# Fitting a minibinder to a Streptomyces Nudix hydrolase, change by change

A surface that mixes acidic side chains, aromatic rings and exposed backbone poses an awkward chemical problem. A binder has to cover the greasy parts while offering partners to the polar groups it takes away from water. The site explored here, on a Nudix hydrolase domain-containing protein from Streptomyces, presented that mixture.

Target sequence, possibly a single domain of the protein: MAKRQMPMPVEEYIKTLPPLTGCAGVLFTDTNDRPLMLHSIYEGYSWQLPGGMVDHGEDLRSAALREAQEETGLRVSSPMNLLLLEFWHPIPNWPGARVMAVFDGGVLSAHDLANVKLAPDEHDTFACRTWDEWIDLATPAHRRMLLALREARRTGVPGYLVFDAPAGA

Starting minibinder, 82 residues with three helices: MDEEALPPGESPAQRRGRLRRQERRRLIEAAIRRARAEAEPERRALIEANFPKLVNQLMGFYSGMGLASEEQQALLDLVQPR

Folding the sequences together gives this model.
Amino acid sequence: MAKRQMPMPVEEYIKTLPPLTGCAGVLFTDTNDRPLMLHSIYEGYSWQLPGGMVDHGEDLRSAALREAQEETGLRVSSPMNLLLLEFWHPIPNWPGARVMAVFDGGVLSAHDLANVKLAPDEHDTFACRTWDEWIDLATPAHRRMLLALREARRTGVPGYLVFDAPAGA
Amino acid sequence: MDEEALPPGESPAQRRGRLRRQERRRLIEAAIRRARAEAEPERRALIEANFPKLVNQLMGFYSGMGLASEEQQALLDLVQPR
């Protein structure tokens, strides 16, 4: 077996690059085009899409699928096409950039909704409400996300959003 | 120590997720303890006073795609590395 030569010091070079982490979620709607949201048990973290952080060995889509199945008990049969990619600049409390992706989980039947099984150590209830109802409840960042998701679902063209850009770029 | 009883209706996939979140909590608690140990006395006291709240906020942040409010971000700043 031929010995592999690598430029030294690749590990040191990687440390000079900005860190980037990923998280991903899934947009489900009911048959009346009402997004599914889960209510977090953690104080101050209200309604959220099914989703979470990317784990070792995953890409963004596989993480979204895993988190959705863990958090809702649903089997996802949609191709999970990309709806939205978000880039979050570093902030003092998170000094690396984040990439957040939302994938299309498709439409849930009444049967699917009746079979949702939440993980009670993470979420206490779920709801399907209209886009406007969720937008009215949303923080400014979640509002931007919801508007972009609705547009992407309508057009089939994924959105791209940037958050926390430094002032005076 | 005794294992937690399986919640009614929990699937094998949901059990794996719960165990992953338990490990995440352990890692978060360890990280907060390290930040406390490295902090100056005033910050250390604030971290100690807010330990359960810091765990809650980090668990909430990592459990979904949620955003931290200004109040939540100020709290999380206590555990930032220098």

All structures and binding effects below were computed, and none was tested by experiment. At each step, a script applied a few changes to the best design so far, and the variant was compared with that design.

## Step 1: P7A and M59D

Binder P7 sat in a loop with no lasting target contact, while M59, in helix 2, rested against target Y42. The predicted effect was negative, and the starting design stayed.

A7 remained out of contact. D59 still touched Y42 and hydrogen-bonded to it, but binder N56 lost its contact with that ring and Q57 its bond to the backbone of target E43. A carboxylate may have been a poor fit beside this acidic loop.

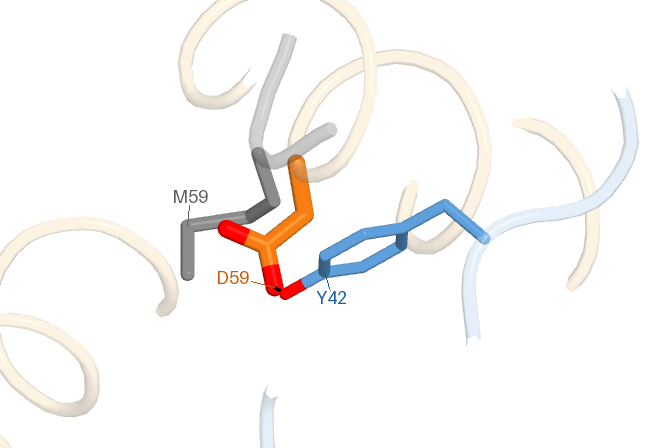
M59D beside target Y42, with the old side chain in gray, the new one in orange and the target in blue. The close-ups each come from a single predicted structure, whose polar contacts are dashed; the text counts only contacts that most of the models share.

## Step 2: K53R and S63Q

Both changes fell in the binder's second helix, where K53 had no stable partner and S63 only grazed target Y42, Q48 and E122. The pair was predicted to be advantageous and was carried forward.

R53 found no partner either, but Q63 hydrogen-bonded to target S40, Q48 and E122 and lay against Y42. Glutamine's longer reach and its amide, which both donates and accepts hydrogen bonds, offered a plausible explanation, although the changes were not tested separately.

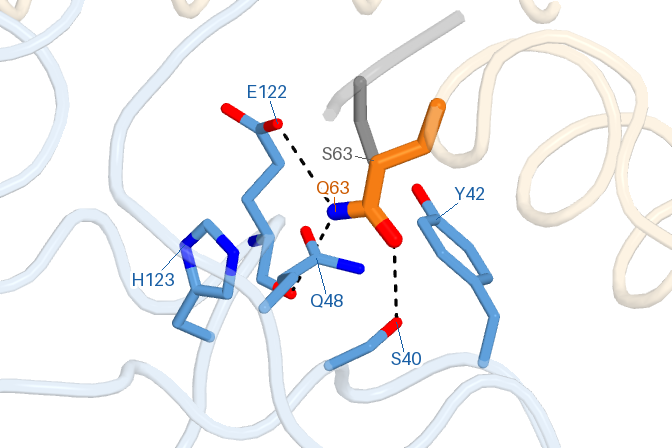
S63Q among target S40, Y42, Q48 and E122.

## Step 3: Q57S and A68P

Binder Q57, in helix 2, hydrogen-bonded to the backbone of target E43 and used its own backbone to bond to Y45. Binder A68, in the following loop, brushed Y45. The changes were predicted to be tolerated, with no clear gain, and were not kept.

S57 gave up those bonds and binder Q63 lost some contacts. Meanwhile, P68 met target I91 and binder R53 formed a salt bridge with E43, so gains and losses may have cancelled.

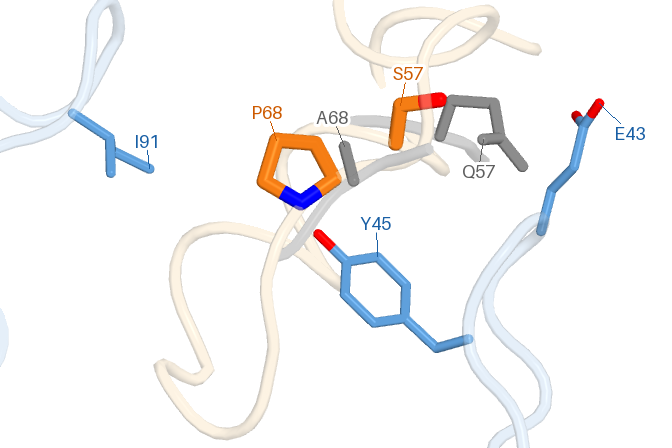
Q57S and A68P with target E43, Y45 and I91.

## Step 4: R18I, M59I and M65L

In the binder, R18 of helix 1 skimmed target D121, M59 leaned on target Y42, and loop residue M65 nestled among target C23, G52, M53 and M100. The predicted effect was strongly negative, and the variant was dropped.

It could not be placed reliably on the target, leaving no new contacts to interpret. Branched leucine might fit poorly where flexible methionine had settled, but either isoleucine could also have been responsible.

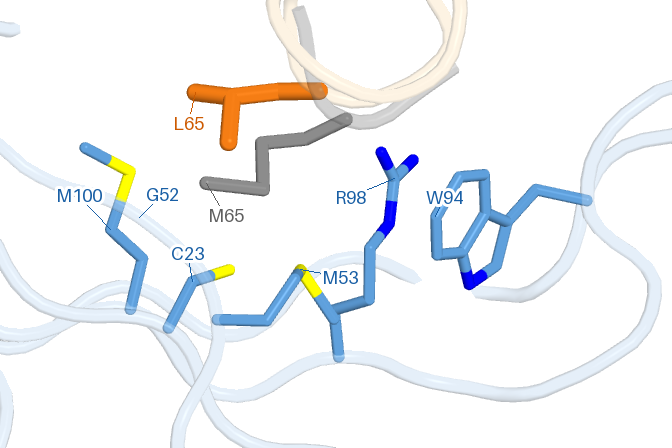
M65L with target C23, G52, M53 and M100.

## Step 5: G17W and R21D

On the binder's first helix, G17 lay just within reach of target E70, and R21 formed salt bridges with target D121 and E122. This combination was predicted to be severely damaging and was discarded.

W17 settled against target E70 and A119, while binder Q14 lost its hold on E70 and K117. D21 put a negative charge beside E122. Charge repulsion and crowding by tryptophan could both have contributed.

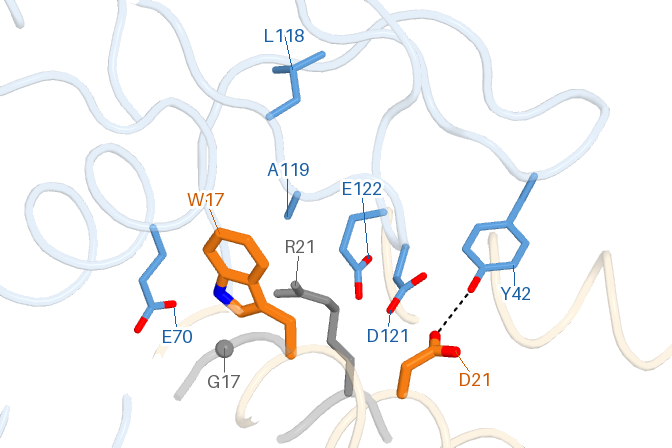
R21D and G17W near target E70, A119, D121 and E122.

## Step 6: A13G and R21Y

Binder A13, also in helix 1, made glancing contact with target E70, while R21 paired with target D121 and E122. Replacing them had a negative predicted effect, so both stayed.

G13 touched E70 just as lightly. Y21 still lay against E122, but a neutral ring could not form the salt bridges. That loss probably mattered, and glycine may also have loosened the helix.

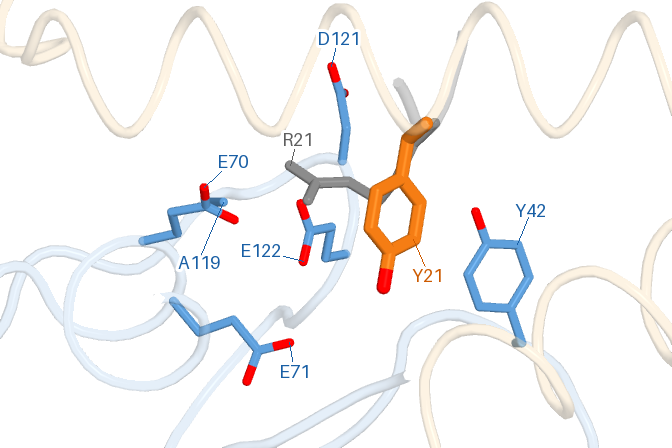
R21Y beside target D121 and E122.

## Step 7: G9V and G60L

Binder G9, in a loop, grazed target K117, and G60, in helix 2, grazed target Y42 and Y45. The changes were predicted to be damaging and were set aside.

V9 added nothing new. L60 pressed against target Y42 and G44, but binder Q14, Q57 and Q72 lost hydrogen bonds. The added bulk may have nudged neighboring groups away from their partners.

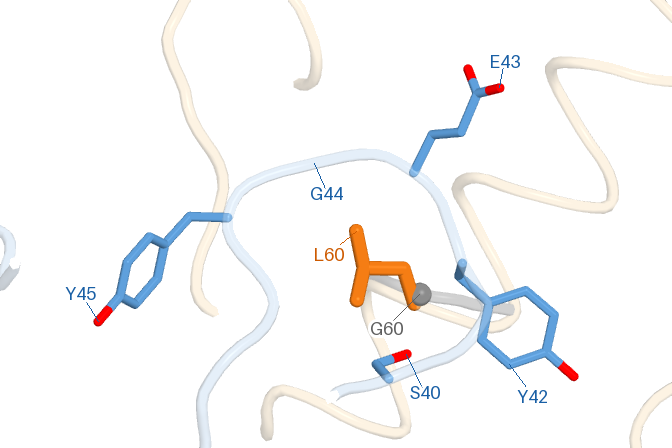
G60L alongside target Y42, E43, G44 and Y45.

## Step 8: P7R and F61L

Binder P7 still lacked a regular contact. F61, in helix 2, lay against target N93 and W94, with its backbone bonded to target Y45. Here the predicted effect was positive, and both changes joined the best design so far.

R7 made no lasting contact. L61 kept the backbone bond and touched Y45 and W94, while binder M65 traded target C23 and M53 for Q48, L49 and G51. The smaller leucine may have let the nearby loop resettle, though arginine's charge could also have helped near an acidic target.

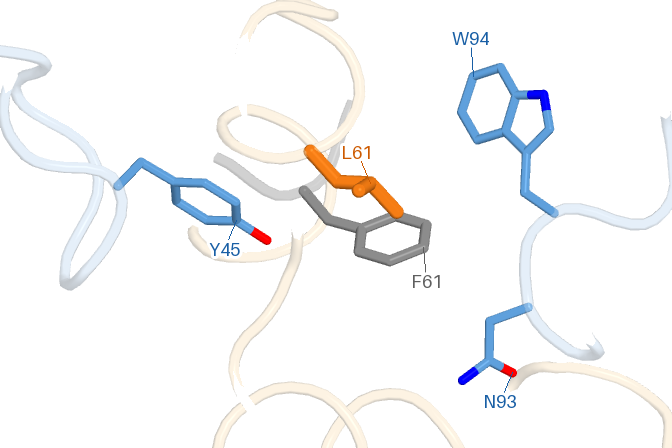
F61L with target Y45, N93 and W94.

## Step 9: R43V and M65A

Binder R43, in helix 2, had no consistent target partner. M65 now sat among target Q48, L49, G51, G52 and M100. The pair was predicted to be highly damaging and went no further.

No dependable model of the complex emerged. Alanine would probably leave methionine's pocket largely empty, although valine, a poor helix former, might also have disturbed the binder's fold.

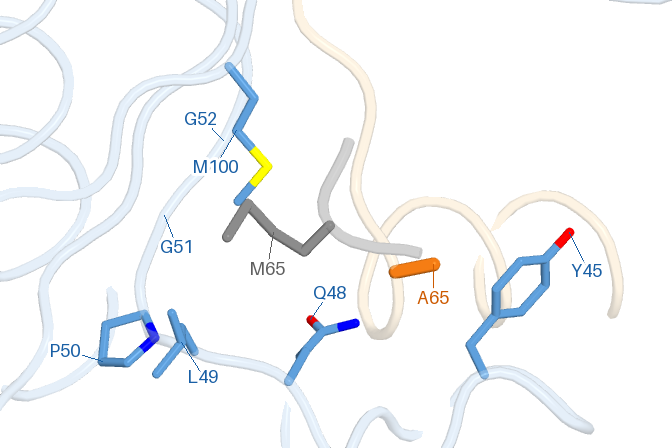
M65A, laid onto the earlier design's pose, among target Q48, L49, G51, G52 and M100.

## Step 10: Q14N, M59V and R82L

Binder Q14, in helix 1, rested on target E70 and bonded to the backbone of K117. Binder M59 touched target Y42, and the terminal R82 had no steady partner. The predicted effect was sharply negative, and none of the changes was kept.

N14 bonded to the backbones of E70 and K117, V59 still met Y42, and L82 stayed free. Binder N56, however, lost target Y42 and E43, and M65 lost target G51. Shorter side chains may have altered the seating, but these contacts did not readily explain so large a drop.

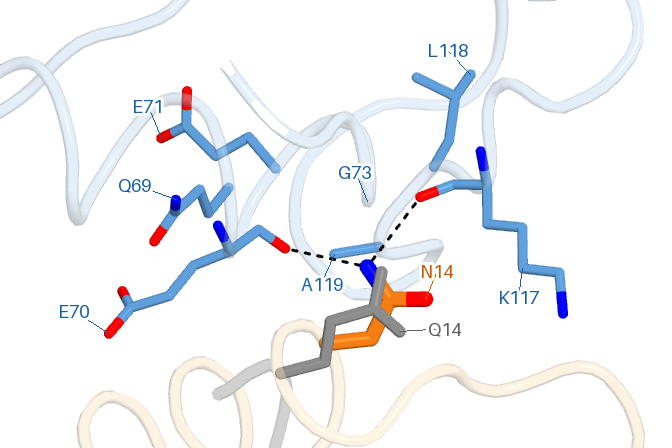
Q14N near target E70 and K117.

## Step 11: R18T, R20N and Q72N

In the binder's first helix, R18 brushed target D121, and R20 formed salt bridges with target D55 and E70 despite the nearby positive charge of target R66. Binder Q72, in helix 3, bonded to the backbone of target E43. Together the changes were predicted to be very damaging and were rejected.

T18 hydrogen-bonded to D55, but N20 left the interface, N72 lost the backbone bond, and binder Q14 slipped from its partners. A new salt bridge between binder R24 and target E122 apparently could not make up the difference.

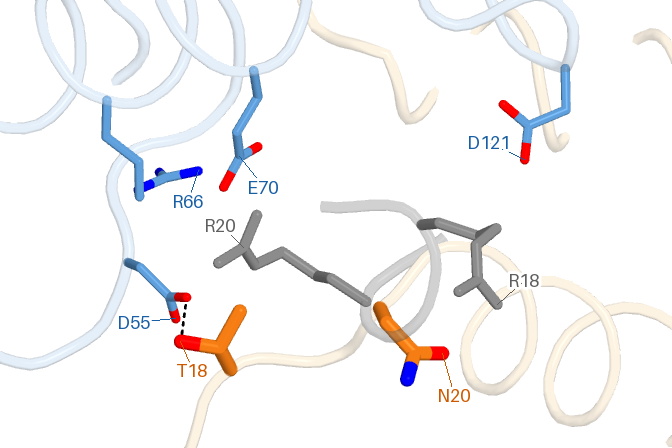
R20N and R18T with target D55, R66, E70 and D121.

## Step 12: R21Y and Q73T

Binder R21 bridged target D121 and E122, while Q73, in helix 3, touched and hydrogen-bonded to target N93. A strongly negative predicted effect ruled this variant out.

Its position on the target was too uncertain to read. Losing arginine's charge was again a plausible cause, and Q73T or the changes adopted since step 6 might explain the steeper decline.

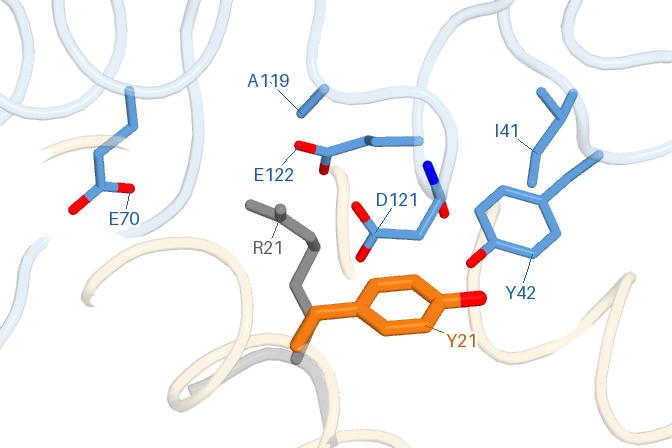
R21Y, overlaid on the earlier design's pose, near target D121 and E122.

## Step 13: Q57S, A68P and Q72A

Binder Q57 and Q72 both bonded to the backbone of target E43. Q57 also bonded to target Y45, which binder A68 lightly touched. The trio was predicted to be advantageous and was adopted.

S57 lay against E43 and P68 against Y45, while A72 only skimmed that target loop. Binder R53 gained a salt bridge with E43, perhaps because smaller neighbors made room. That bridge had also appeared in step 3 without a net benefit. Since P7R and F61L had arrived in between, Q72A could not take sole credit.

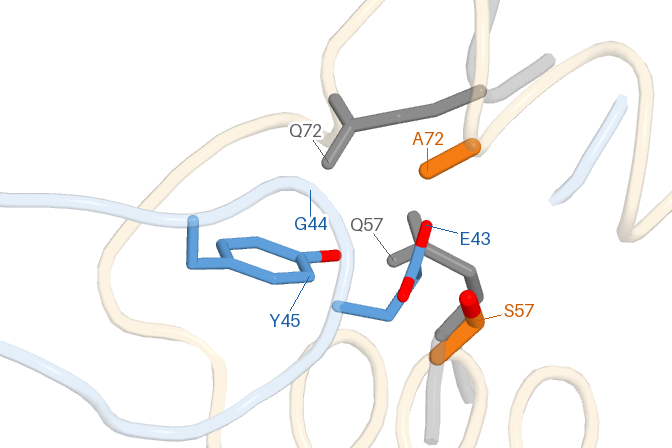
Q57S and Q72A beside target E43, G44 and Y45.

## Step 14: G64E and L75T

Binder loop residue G64 made faint contact with target C23, M53 and R98, as L75 in helix 3 did with target E43. The predicted effect was heavily negative, and the pair was dropped.

The binder shifted, with E64 touching target Y45 and bonding to Q48 and H142. T75 lost contact, and binder R53 lost its salt bridge. Glutamate may have been too large for glycine's space, forming its bonds at the expense of the earlier fit.

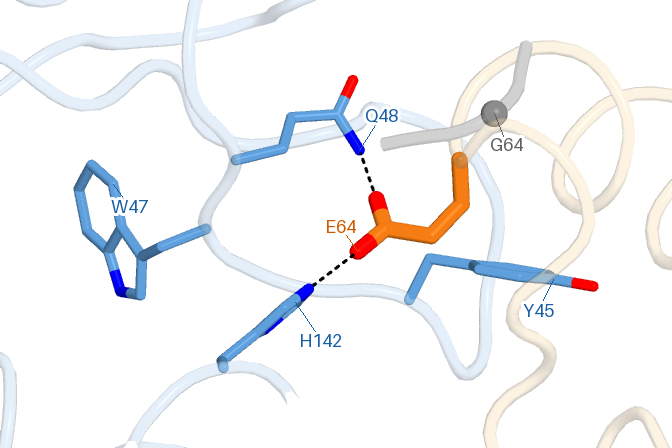
G64E with target Y45, Q48 and H142, with the old binder laid onto the new pose.

## Step 15: Q63S and E70R

By now, binder Q63 hydrogen-bonded to target E71 and E122 and to the backbones of G51 and M53. The binder's own E70, in helix 3, grazed target A167. These changes were predicted to be damaging and were not retained.

S63 only brushed target G52, M53 and E122, and R70 had no stable partner. Serine seemed too short to sustain the polar network, consistent with step 2, although neither step isolated this position.

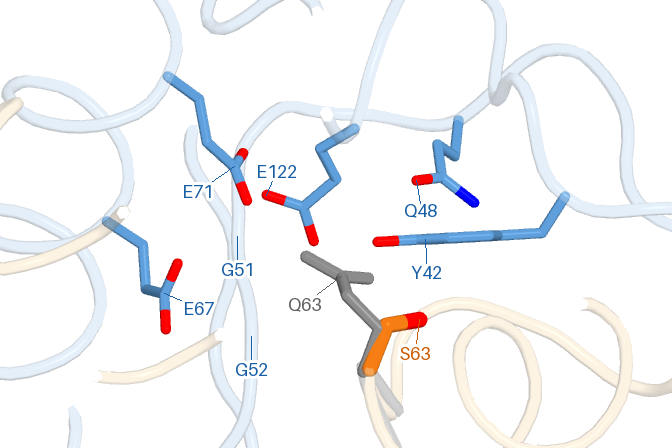
Q63S near target G51, G52, E71 and E122.

## What the predictions favor

The best design overall came from step 13. It carried P7R, K53R, Q57S, F61L, S63Q, A68P and Q72A, and their combined predicted effect relative to the start was strongly positive, with a confidently modeled interface.

Final sequence: MDEEALRPGESPAQRRGRLRRQERRRLIEAAIRRARAEAEPERRALIEANFPRLVNSLMGLYQGMGLPSEEAQALLDLVQPR

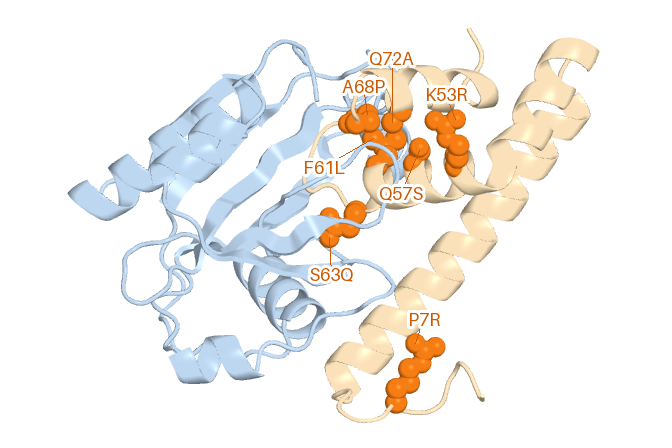
The final complex, with the target in pale blue, the binder in pale orange and side chains that differ from the start as orange spheres.

Because changes always came in groups, the preferences of single positions remain inferences. On helix 1, the predictions favor arginines at binder positions 20 and 21, facing target D55, E70, D121 and E122, with glutamine at 14 reaching the target backbone. In the middle of the interface, they favor a long polar side chain at binder position 63, methionine at 65, and hydrophobic residues at 61, 62 and 67 against target W94, W88 and I91.

Along the target loop from Y42 to Y45, the favored binder combination is R53, M59 and P68 with small residues at 57 and 72. The predictions argue against stripping positive charge from positions 20 and 21, replacing either interface methionine, or adding bulk at binder glycines 17, 60 and 64, even when the larger side chain makes new contacts.